# Side-chain replacements in a nanobody modelled against a DUF7793 protein

The starting design is a nanobody that sits with its three CDR loops against a mostly helical face of its target, a DUF7793 domain-containing protein from Bacteroidota. All structures and effects on binding described here are predictions from evaluating modelled interfaces, not measurements.

Target sequence, possibly one domain of the protein: MARTKINEKWVDKNNILWIKVIEGVHIDLPSLIEDASVNLQLTKGKKVLALYDARAFFTITEEARDYVRSGILNKTRIATAVVTNKLGIRIIVNFMNRFKKPKTPLKMFGNEKEALYWLKNQ

Starting nanobody: QVQLVESGGGLVQAGASLRLSCAASGSSSGIRVILMGWYRQAPGKQRELVAAIDSLFGFTNYADSVKGRFTISRDRAKNMVYLQMNSLKPEDTAVYYCNFLFLRGSRAERSWGQGTQVTVSS

The two are predicted to dock like this:
């Protein structure tokens, strides 16, 4: 298990990269870059299935959000599942991904079990 | 402040090619460019990502609508980013903007260009 300023992270027995947002963090571009570098170290530079647990409260700067929206980090993923408490965001993002379907699948879930099941079928 | 200037736009027929360039100027002291991207905005639509390239991992990302037709590239020495646009379609008609995300010391900043018009006639 590794920890950056913004996330706890580990690779499980199924080679899924788990990323759990630390409660109450402020995500800026430097912290996001550091976090991404640690992810690459943990995965030895290989593409992975990833599970983001984003249920914690956090804030994010515009620059960090723009880097995420650039889709650059998706190049390190086979697929990404995001667990969130925010139903409205989940519906909107899953709908937008159907319309603007990226090469790297991304889907949001309300719980870990559904996220893991989906990831195992990618 | 870093200032961005796009060039290379114009009016072309469907099937033609254009090459957009974006030059960064202004204070060079202490800046580290993290992400360079091309975005576009058609009338009545939201600005959307076209292509992005980062300087940390060397990855690129493209909107699905331009994959195989557009290529983003950069010149690190000149702080320039390019967008080669081949097989242009009327749907590619938009104002194209370049965007840099960068660090000045530990502070993240972003700059947008003023845009260059690309018009593709059928």
């Amino acid at each position: 298990m590794a920890r950056t300023k913004i996330n706890e992270k580990w690779v499980d027995k199924n080679n899924i990269l788990w990323i759990k947002v630390i409660e109450g963090v402020h995500i800026d571009l430097p912290s996001l870059i550091e976090d991404a570098s640690v992810n690459l170290q943990l995965t030895k530079g290989k593409k992975v299935l990833a599970l983001y647990d984003a249920r914690a409260f956090f804030t994010i700067t515009e620059e960090a959000r723009d880097y995420v929206r650039s889709g650059i980090l998706n190049k390190t993923r086979i697929a990404t599942a995001v667990v969130t408490n925010k139903l409205g965001i989940r519906i909107i993002v899953n709908f937008m991904n159907r319309f603007k379907k990226p090469k790297t699948p991304l889907k949001m879930f309300g719980n870990e079990k559904e996220a893991l099941y989906w990831l195992k079928n990618q | 402040q870093v200032q961005l200037v796009e060039s290379g736009g114009g009016l072309v027929q469907a099937g033609a090619s254009l090459r957009l360039s974006c030059a960064a100027s202004g204070s060079s002291s202490g800046i580290r460019v993290i992400l360079m991207g091309w975005y576009r905005q058609a009338p009545g639509k939201q600005r959307e990502l076209v292509a992005a390239i980062d300087s940390l991992f060397g990855f690129t990302n493209y909107a699905d609508s331009v994959k195989g037709r557009f290529t983003i590239s950069r010149d690190r020495a000149k702080n320039m980013v390019y967008l080669q646009m081949n097989s242009l379609k009327p749907e590619d008609t938009a104002v194209y903007y370049c965007n840099f995300l960068f660090l000045r010391g530990s502070r993240a900043e972003r700059s947008w260009g003023q845009g260059t018009q690309v018009t593709v006639s059928s």

Numbering runs sequentially along each chain, without an antibody scheme. CDR1 packs against the target's Ile33, Tyr67, Ser70 and Ile72. CDR2 covers a largely nonpolar stretch including Ala36, Leu40 and Ile72, and hydrogen-bonds to Tyr67 and the Ser70 backbone. CDR3 lies over Leu29, Pro30 and the acidic Glu63 and Asp66.

Each round modifies the best design so far, called the parent sequence, and is compared with it. Replacements are always in the nanobody.

## Round 1: R110K

Arg110 in CDR3, which forms a salt bridge with the target's Asp66, becomes lysine. Predicted binding is improved, and this variant becomes the parent sequence. Lys110 pairs with Glu62 as well as Asp66, probably because its flexible side chain can place a compact charge between the carboxylates.

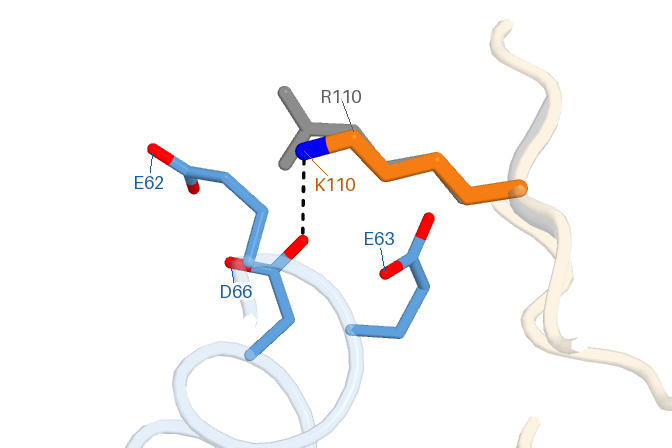
R110K beside the target's Glu62, Glu63 and Asp66, with the old side chain gray, the new one orange and target residues blue. The close-ups each come from a single predicted structure, whose polar contacts are dashed; the text goes by what most predictions agree on, which may be fewer bonds.

## Round 2: F59L

Leucine replaces Phe59, a CDR2 residue resting on the target's Ile72, Lys75 and Thr76. The calculation strongly disfavors the change, so it is dropped. The nanobody adopts a different pose, in which Leu59 only grazes Arg69 and Met96 of the target. With these neighbors, the broad ring may be needed to hold CDR2 in place.

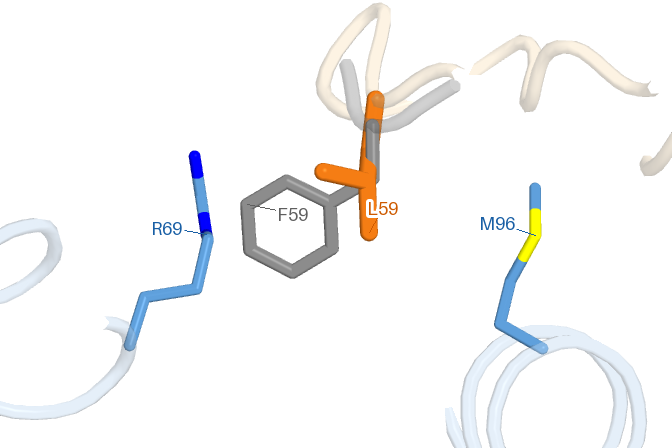
F59L in superimposed binders, with the target's Arg69 and Met96.

## Round 3: D54T

Asp54 in CDR2 hydrogen-bonds to the target's Tyr67 and packs against Ile72; here it becomes threonine. The modelled interface deteriorates sharply, and the parent sequence stands. No reliable pose emerges. Threonine is uncharged and branches near the backbone, so it may be unable to reproduce the carboxylate's bond to the tyrosine.

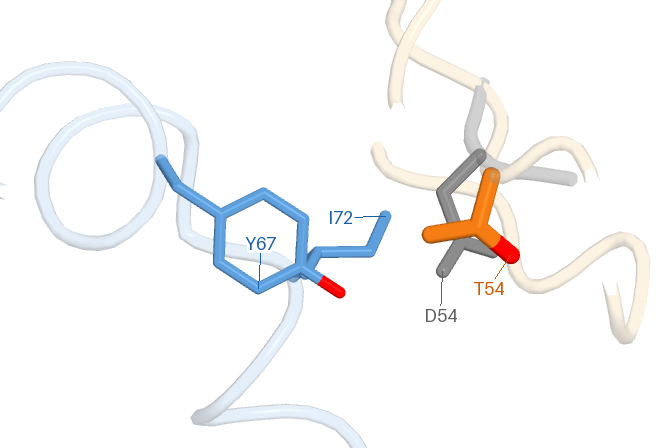
D54T with the target's Tyr67 and Ile72.

## Round 4: L35T

Threonine takes the place of CDR1's Leu35, which lies against the target's Tyr67, Ser70 and Ile72. Predicted binding is greatly reduced, and the replacement is discarded. The model cannot place this variant confidently. A shorter, more polar side chain plausibly leaves this central patch poorly covered.

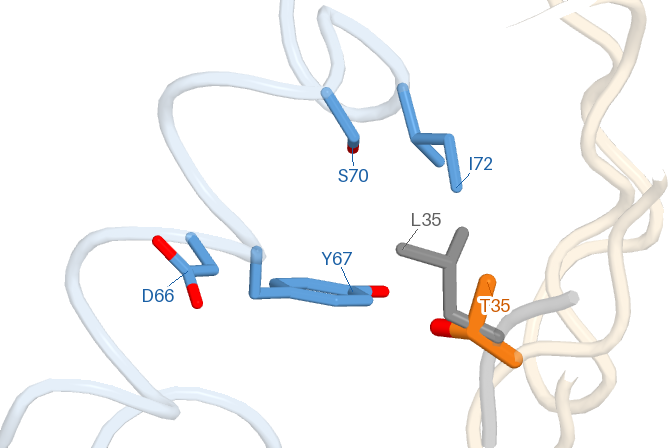
L35T with the target's Asp66, Tyr67, Ser70 and Ile72.

## Round 5: F57L, T60S and A108L

In CDR2, Phe57 packs on the target's Ala36 and Leu40, while Thr60 only brushes Ile72 and Lys75. Ala108 in CDR3 contacts Leu29 and Glu63. Replacing them with leucine, serine and leucine, respectively, is heavily disfavored by the calculation, and none is retained. The pose becomes uncertain. Loss of the ring at 57 or crowding at 108 could contribute, but the effects cannot be separated.

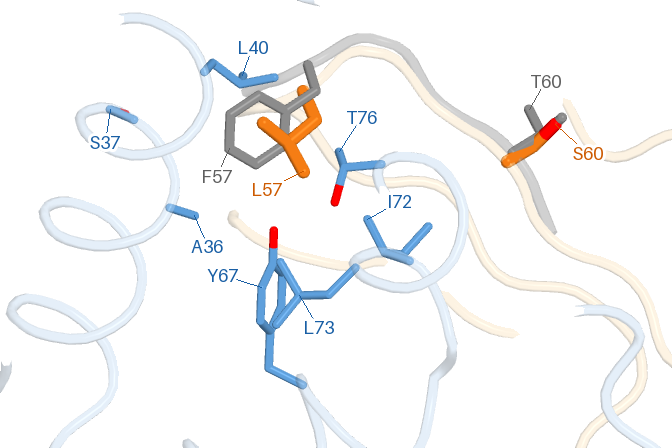
F57L and T60S near the target's Ala36, Leu40, Ile72 and Thr76.

## Round 6: I34S, L101R and L103F

Ile34 in CDR1, touching the target's Leu29, Ile33 and Tyr67, becomes serine. In CDR3, Leu101, against Asp66 and Tyr67, becomes arginine, and Leu103, against Leu29 and Pro30, becomes phenylalanine. The modelled interface deteriorates severely, leaving the parent sequence in place. No dependable pose is found. The set trades aliphatic packing for polarity, charge and bulk at once, so this round implicates no single replacement.

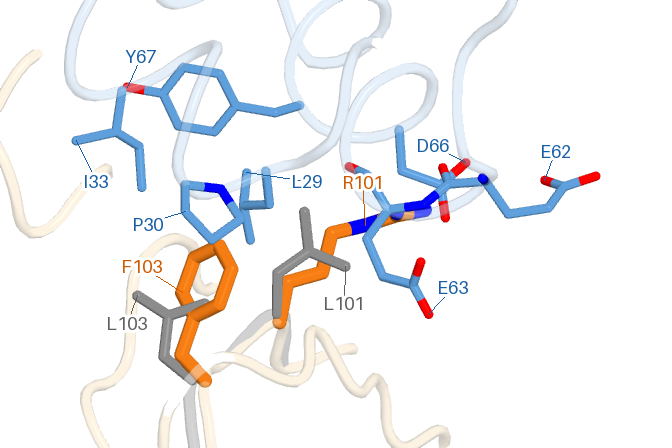
L103F and L101R in an overlay, with the target's Leu29, Pro30, Asp66 and Tyr67.

## Round 7: L35H

Leu35, the CDR1 contact with the target's Tyr67, Ser70 and Ile72, now becomes histidine. Predicted binding is reduced, and leucine stays. His35 keeps only the Tyr67 contact, and packing gained by the nanobody's Ala52 on Ile72 and Lys110 on Glu63 does not compensate. Together with the threonine result, this suggests that the site prefers a nonpolar side chain of leucine's reach.

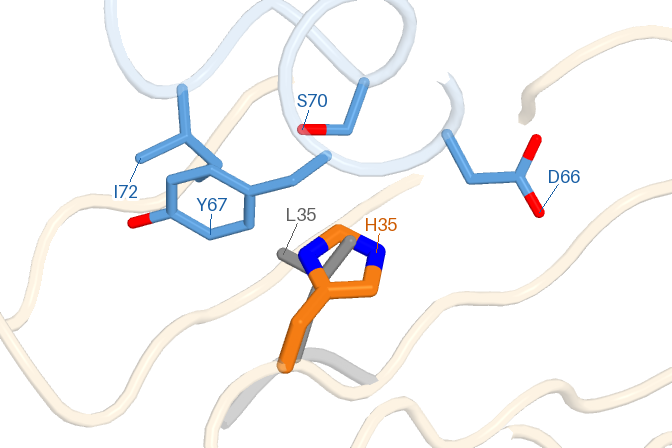
L35H with the target's Asp66, Tyr67, Ser70 and Ile72.

## Round 8: L101I

Leu101 in CDR3, packed against the target's Asp66 and Tyr67, is exchanged for isoleucine. The calculation disfavors this by a wide margin, and it is not kept. The nanobody moves to another pose, with Ile101 making only marginal contact with the target's Ile91. Because the isomers are similar in size and hydrophobicity, the position of the branch probably matters.

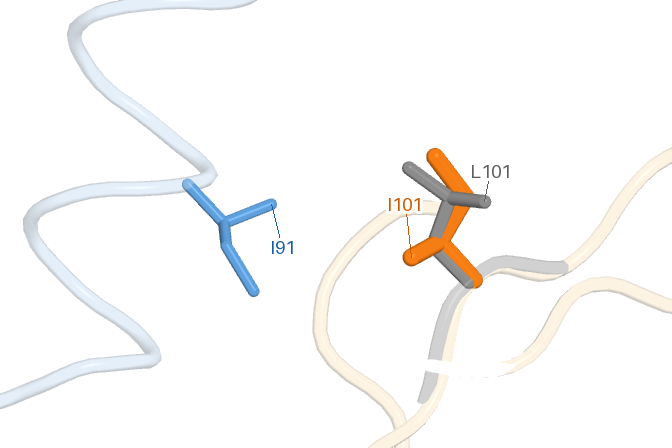
L101I in superimposed binders, with the target's Ile91.

## Round 9: F59L, L103I and R107Q

Phe59, on the target's Ile72, Lys75 and Thr76, becomes leucine, and Leu103, on Leu29 and Pro30, becomes isoleucine. Arg107, a CDR3 residue with no persistent target contact, becomes glutamine. Predicted binding is much reduced, and the set is dropped. The variant has no well-defined pose. F59L alone is damaging in this parent sequence and may be explanation enough, leaving the other two effects unknown.

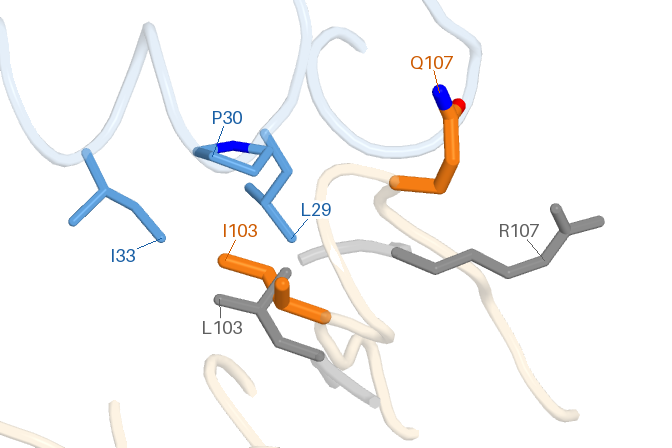
L103I and R107Q in an overlay, with the target's Leu29, Pro30 and Ile33.

## Round 10: F102M, L103P and E109A

These replacements all fall in CDR3, where Leu103 packs on the target's Leu29 and Pro30, Phe102 skims Leu29, and Glu109 skims Glu63. The modelled interface deteriorates markedly, so the parent sequence continues. The model settles on no trustworthy pose. Proline could distort the loop by restricting its backbone, although the other replacements may share responsibility.

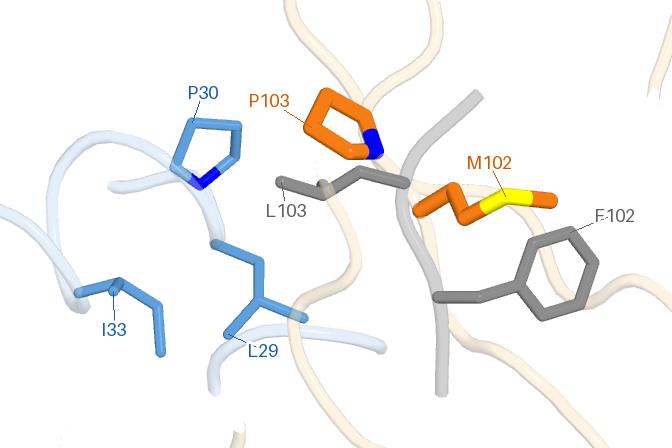
L103P and F102M with the target's Leu29, Pro30 and Ile33.

## Round 11: A108G

Glycine replaces Ala108, removing a CDR3 methyl group that lies against the target's Leu29 and Glu63. The change is favored by the calculation and enters the parent sequence. Gly108 makes only light contact with Leu29, Pro30 and Glu63, but the nanobody's Phe57 gains packing on Leu73, and Lys110 on Glu63. Less bulk or more backbone freedom may let the nanobody seat more closely.

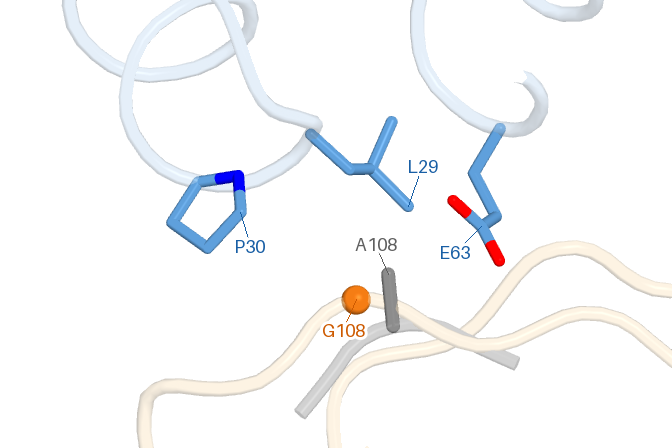
A108G with the target's Leu29, Pro30 and Glu63.

## Round 12: E109Y

Glu109 in CDR3, which scarcely reaches the target's Leu29 and Glu63, becomes tyrosine. Predicted binding is essentially unchanged, and the parent sequence keeps glutamate. Tyr109 is just as peripheral, while the nanobody's Ile34 loses its contact with Leu29. Position 109 appears to contribute little with either side chain.

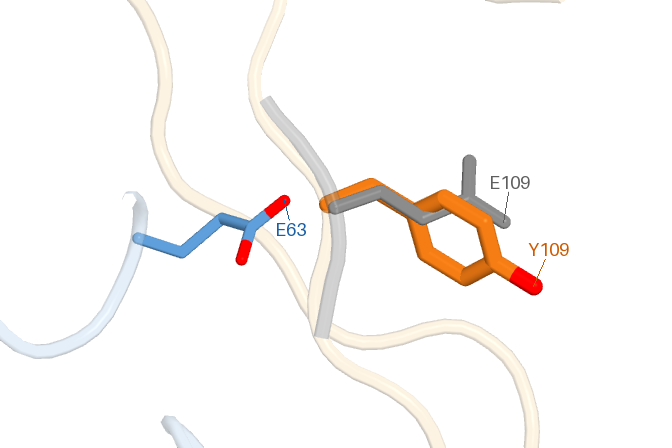
E109Y with the target's Glu63.

## Round 13: G108H

Histidine is placed at CDR3 position 108, where glycine lightly touches the target's Leu29, Pro30 and Glu63. The modelled interface deteriorates steeply, and glycine is retained. No confident placement results. A ring probably does not fit here, consistent with the preference for glycine over alanine.

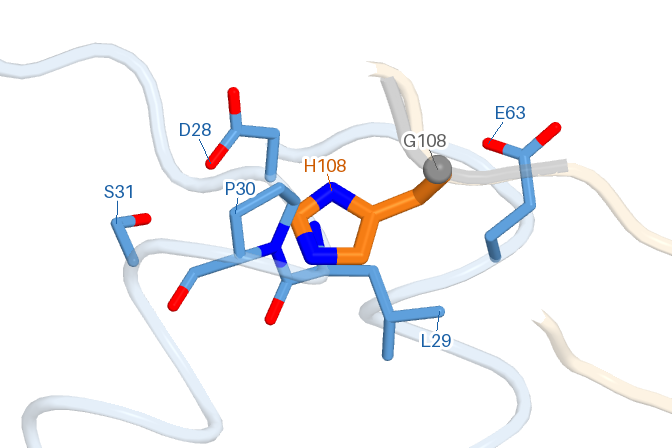
G108H in an overlay, with the target's Asp28, Leu29, Pro30, Ser31 and Glu63.

## Round 14: L103F

Leu103, the CDR3 contact with the target's Leu29 and Pro30, becomes phenylalanine, this time alone. The calculation strongly disfavors it, and the parent sequence is unaltered. The pose is again unresolved. Since the side chain remains hydrophobic, its size or rigid shape is the likely obstacle.

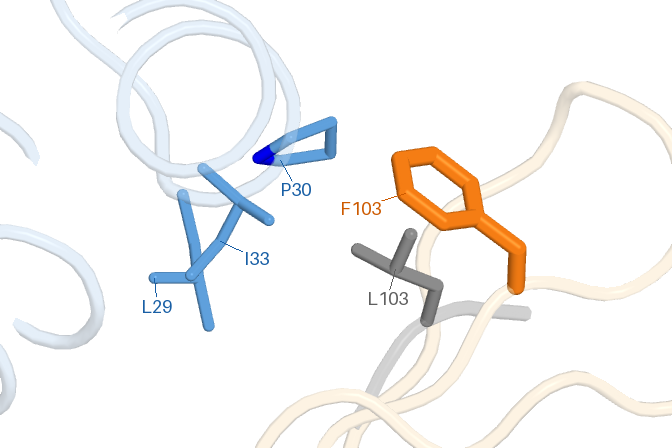
L103F with the target's Leu29, Pro30 and Ile33.

## Round 15: F57Y, F59L and L103I

Phe57, now packing on the target's Ala36, Leu40, Leu73 and Thr76, becomes tyrosine. Phe59, on Ile72, Lys75 and Thr76, becomes leucine, and Leu103, on Leu29 and Pro30, becomes isoleucine. The modelled interface improves, and all three are carried forward.

Tyr57 keeps the ring's contacts, adds Ile72 and hydrogen-bonds to the Ala36 backbone, presumably through its hydroxyl. Leu59 packs only on Ile72, while Ile103 preserves the leucine's contacts. Elsewhere in the nanobody, Leu56 shifts from Ile33 to Ala36, Leu35 leaves Ile72, and Asn61 leaves Gly71.

Tyr57 may anchor CDR2 well enough to make the ring at 59 dispensable. However, this variant also differs from that of round 9 in having Gly108 and Arg107, so no single replacement can be credited.

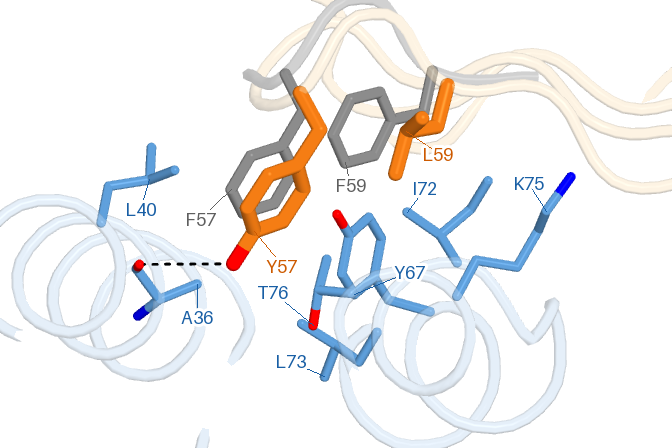
F57Y and F59L with the target's Ala36, Leu40, Ile72, Leu73, Lys75 and Thr76.

## The resulting design

The best design carries F57Y, F59L, L103I, A108G and R110K. Its interface is modelled with confidence, and its predicted binding is greatly improved over the start.

Final nanobody: QVQLVESGGGLVQAGASLRLSCAASGSSSGIRVILMGWYRQAPGKQRELVAAIDSLYGLTNYADSVKGRFTISRDRAKNMVYLQMNSLKPEDTAVYYCNFLFIRGSRGEKSWGQGTQVTVSS

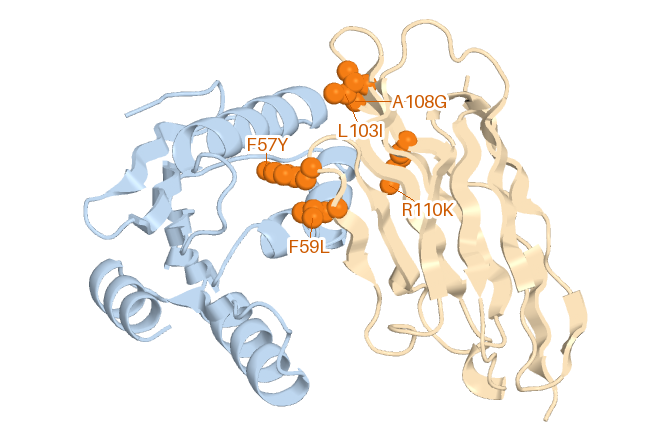
The whole complex, with the target pale blue, the nanobody pale orange and side chains that differ from the start as orange spheres.

## What the predictions favor

Around the target's Tyr67, the predictions favor leucine at nanobody positions 35 and 101 and a hydrogen-bonding aspartate at 54. Ile34 also packs there, but is never varied alone. The Ala36, Leu40 and Ile72 patch suits an aromatic residue at 57, with tyrosine reaching the target's backbone in the best design. Near Leu29 and Pro30, the preference is for leucine or isoleucine at 103 and glycine at 108. The acidic Glu62 and Asp66 favor lysine over arginine at 110, while 109 accepts glutamate or tyrosine.

The changes to avoid are polar residues at 35, threonine at 54, isoleucine at 101, phenylalanine at 103 and bulk at 108. Leucine at 59 depends on context: it is strongly disfavored as a lone replacement and appears in an improved design only alongside Tyr57, Ile103 and Gly108.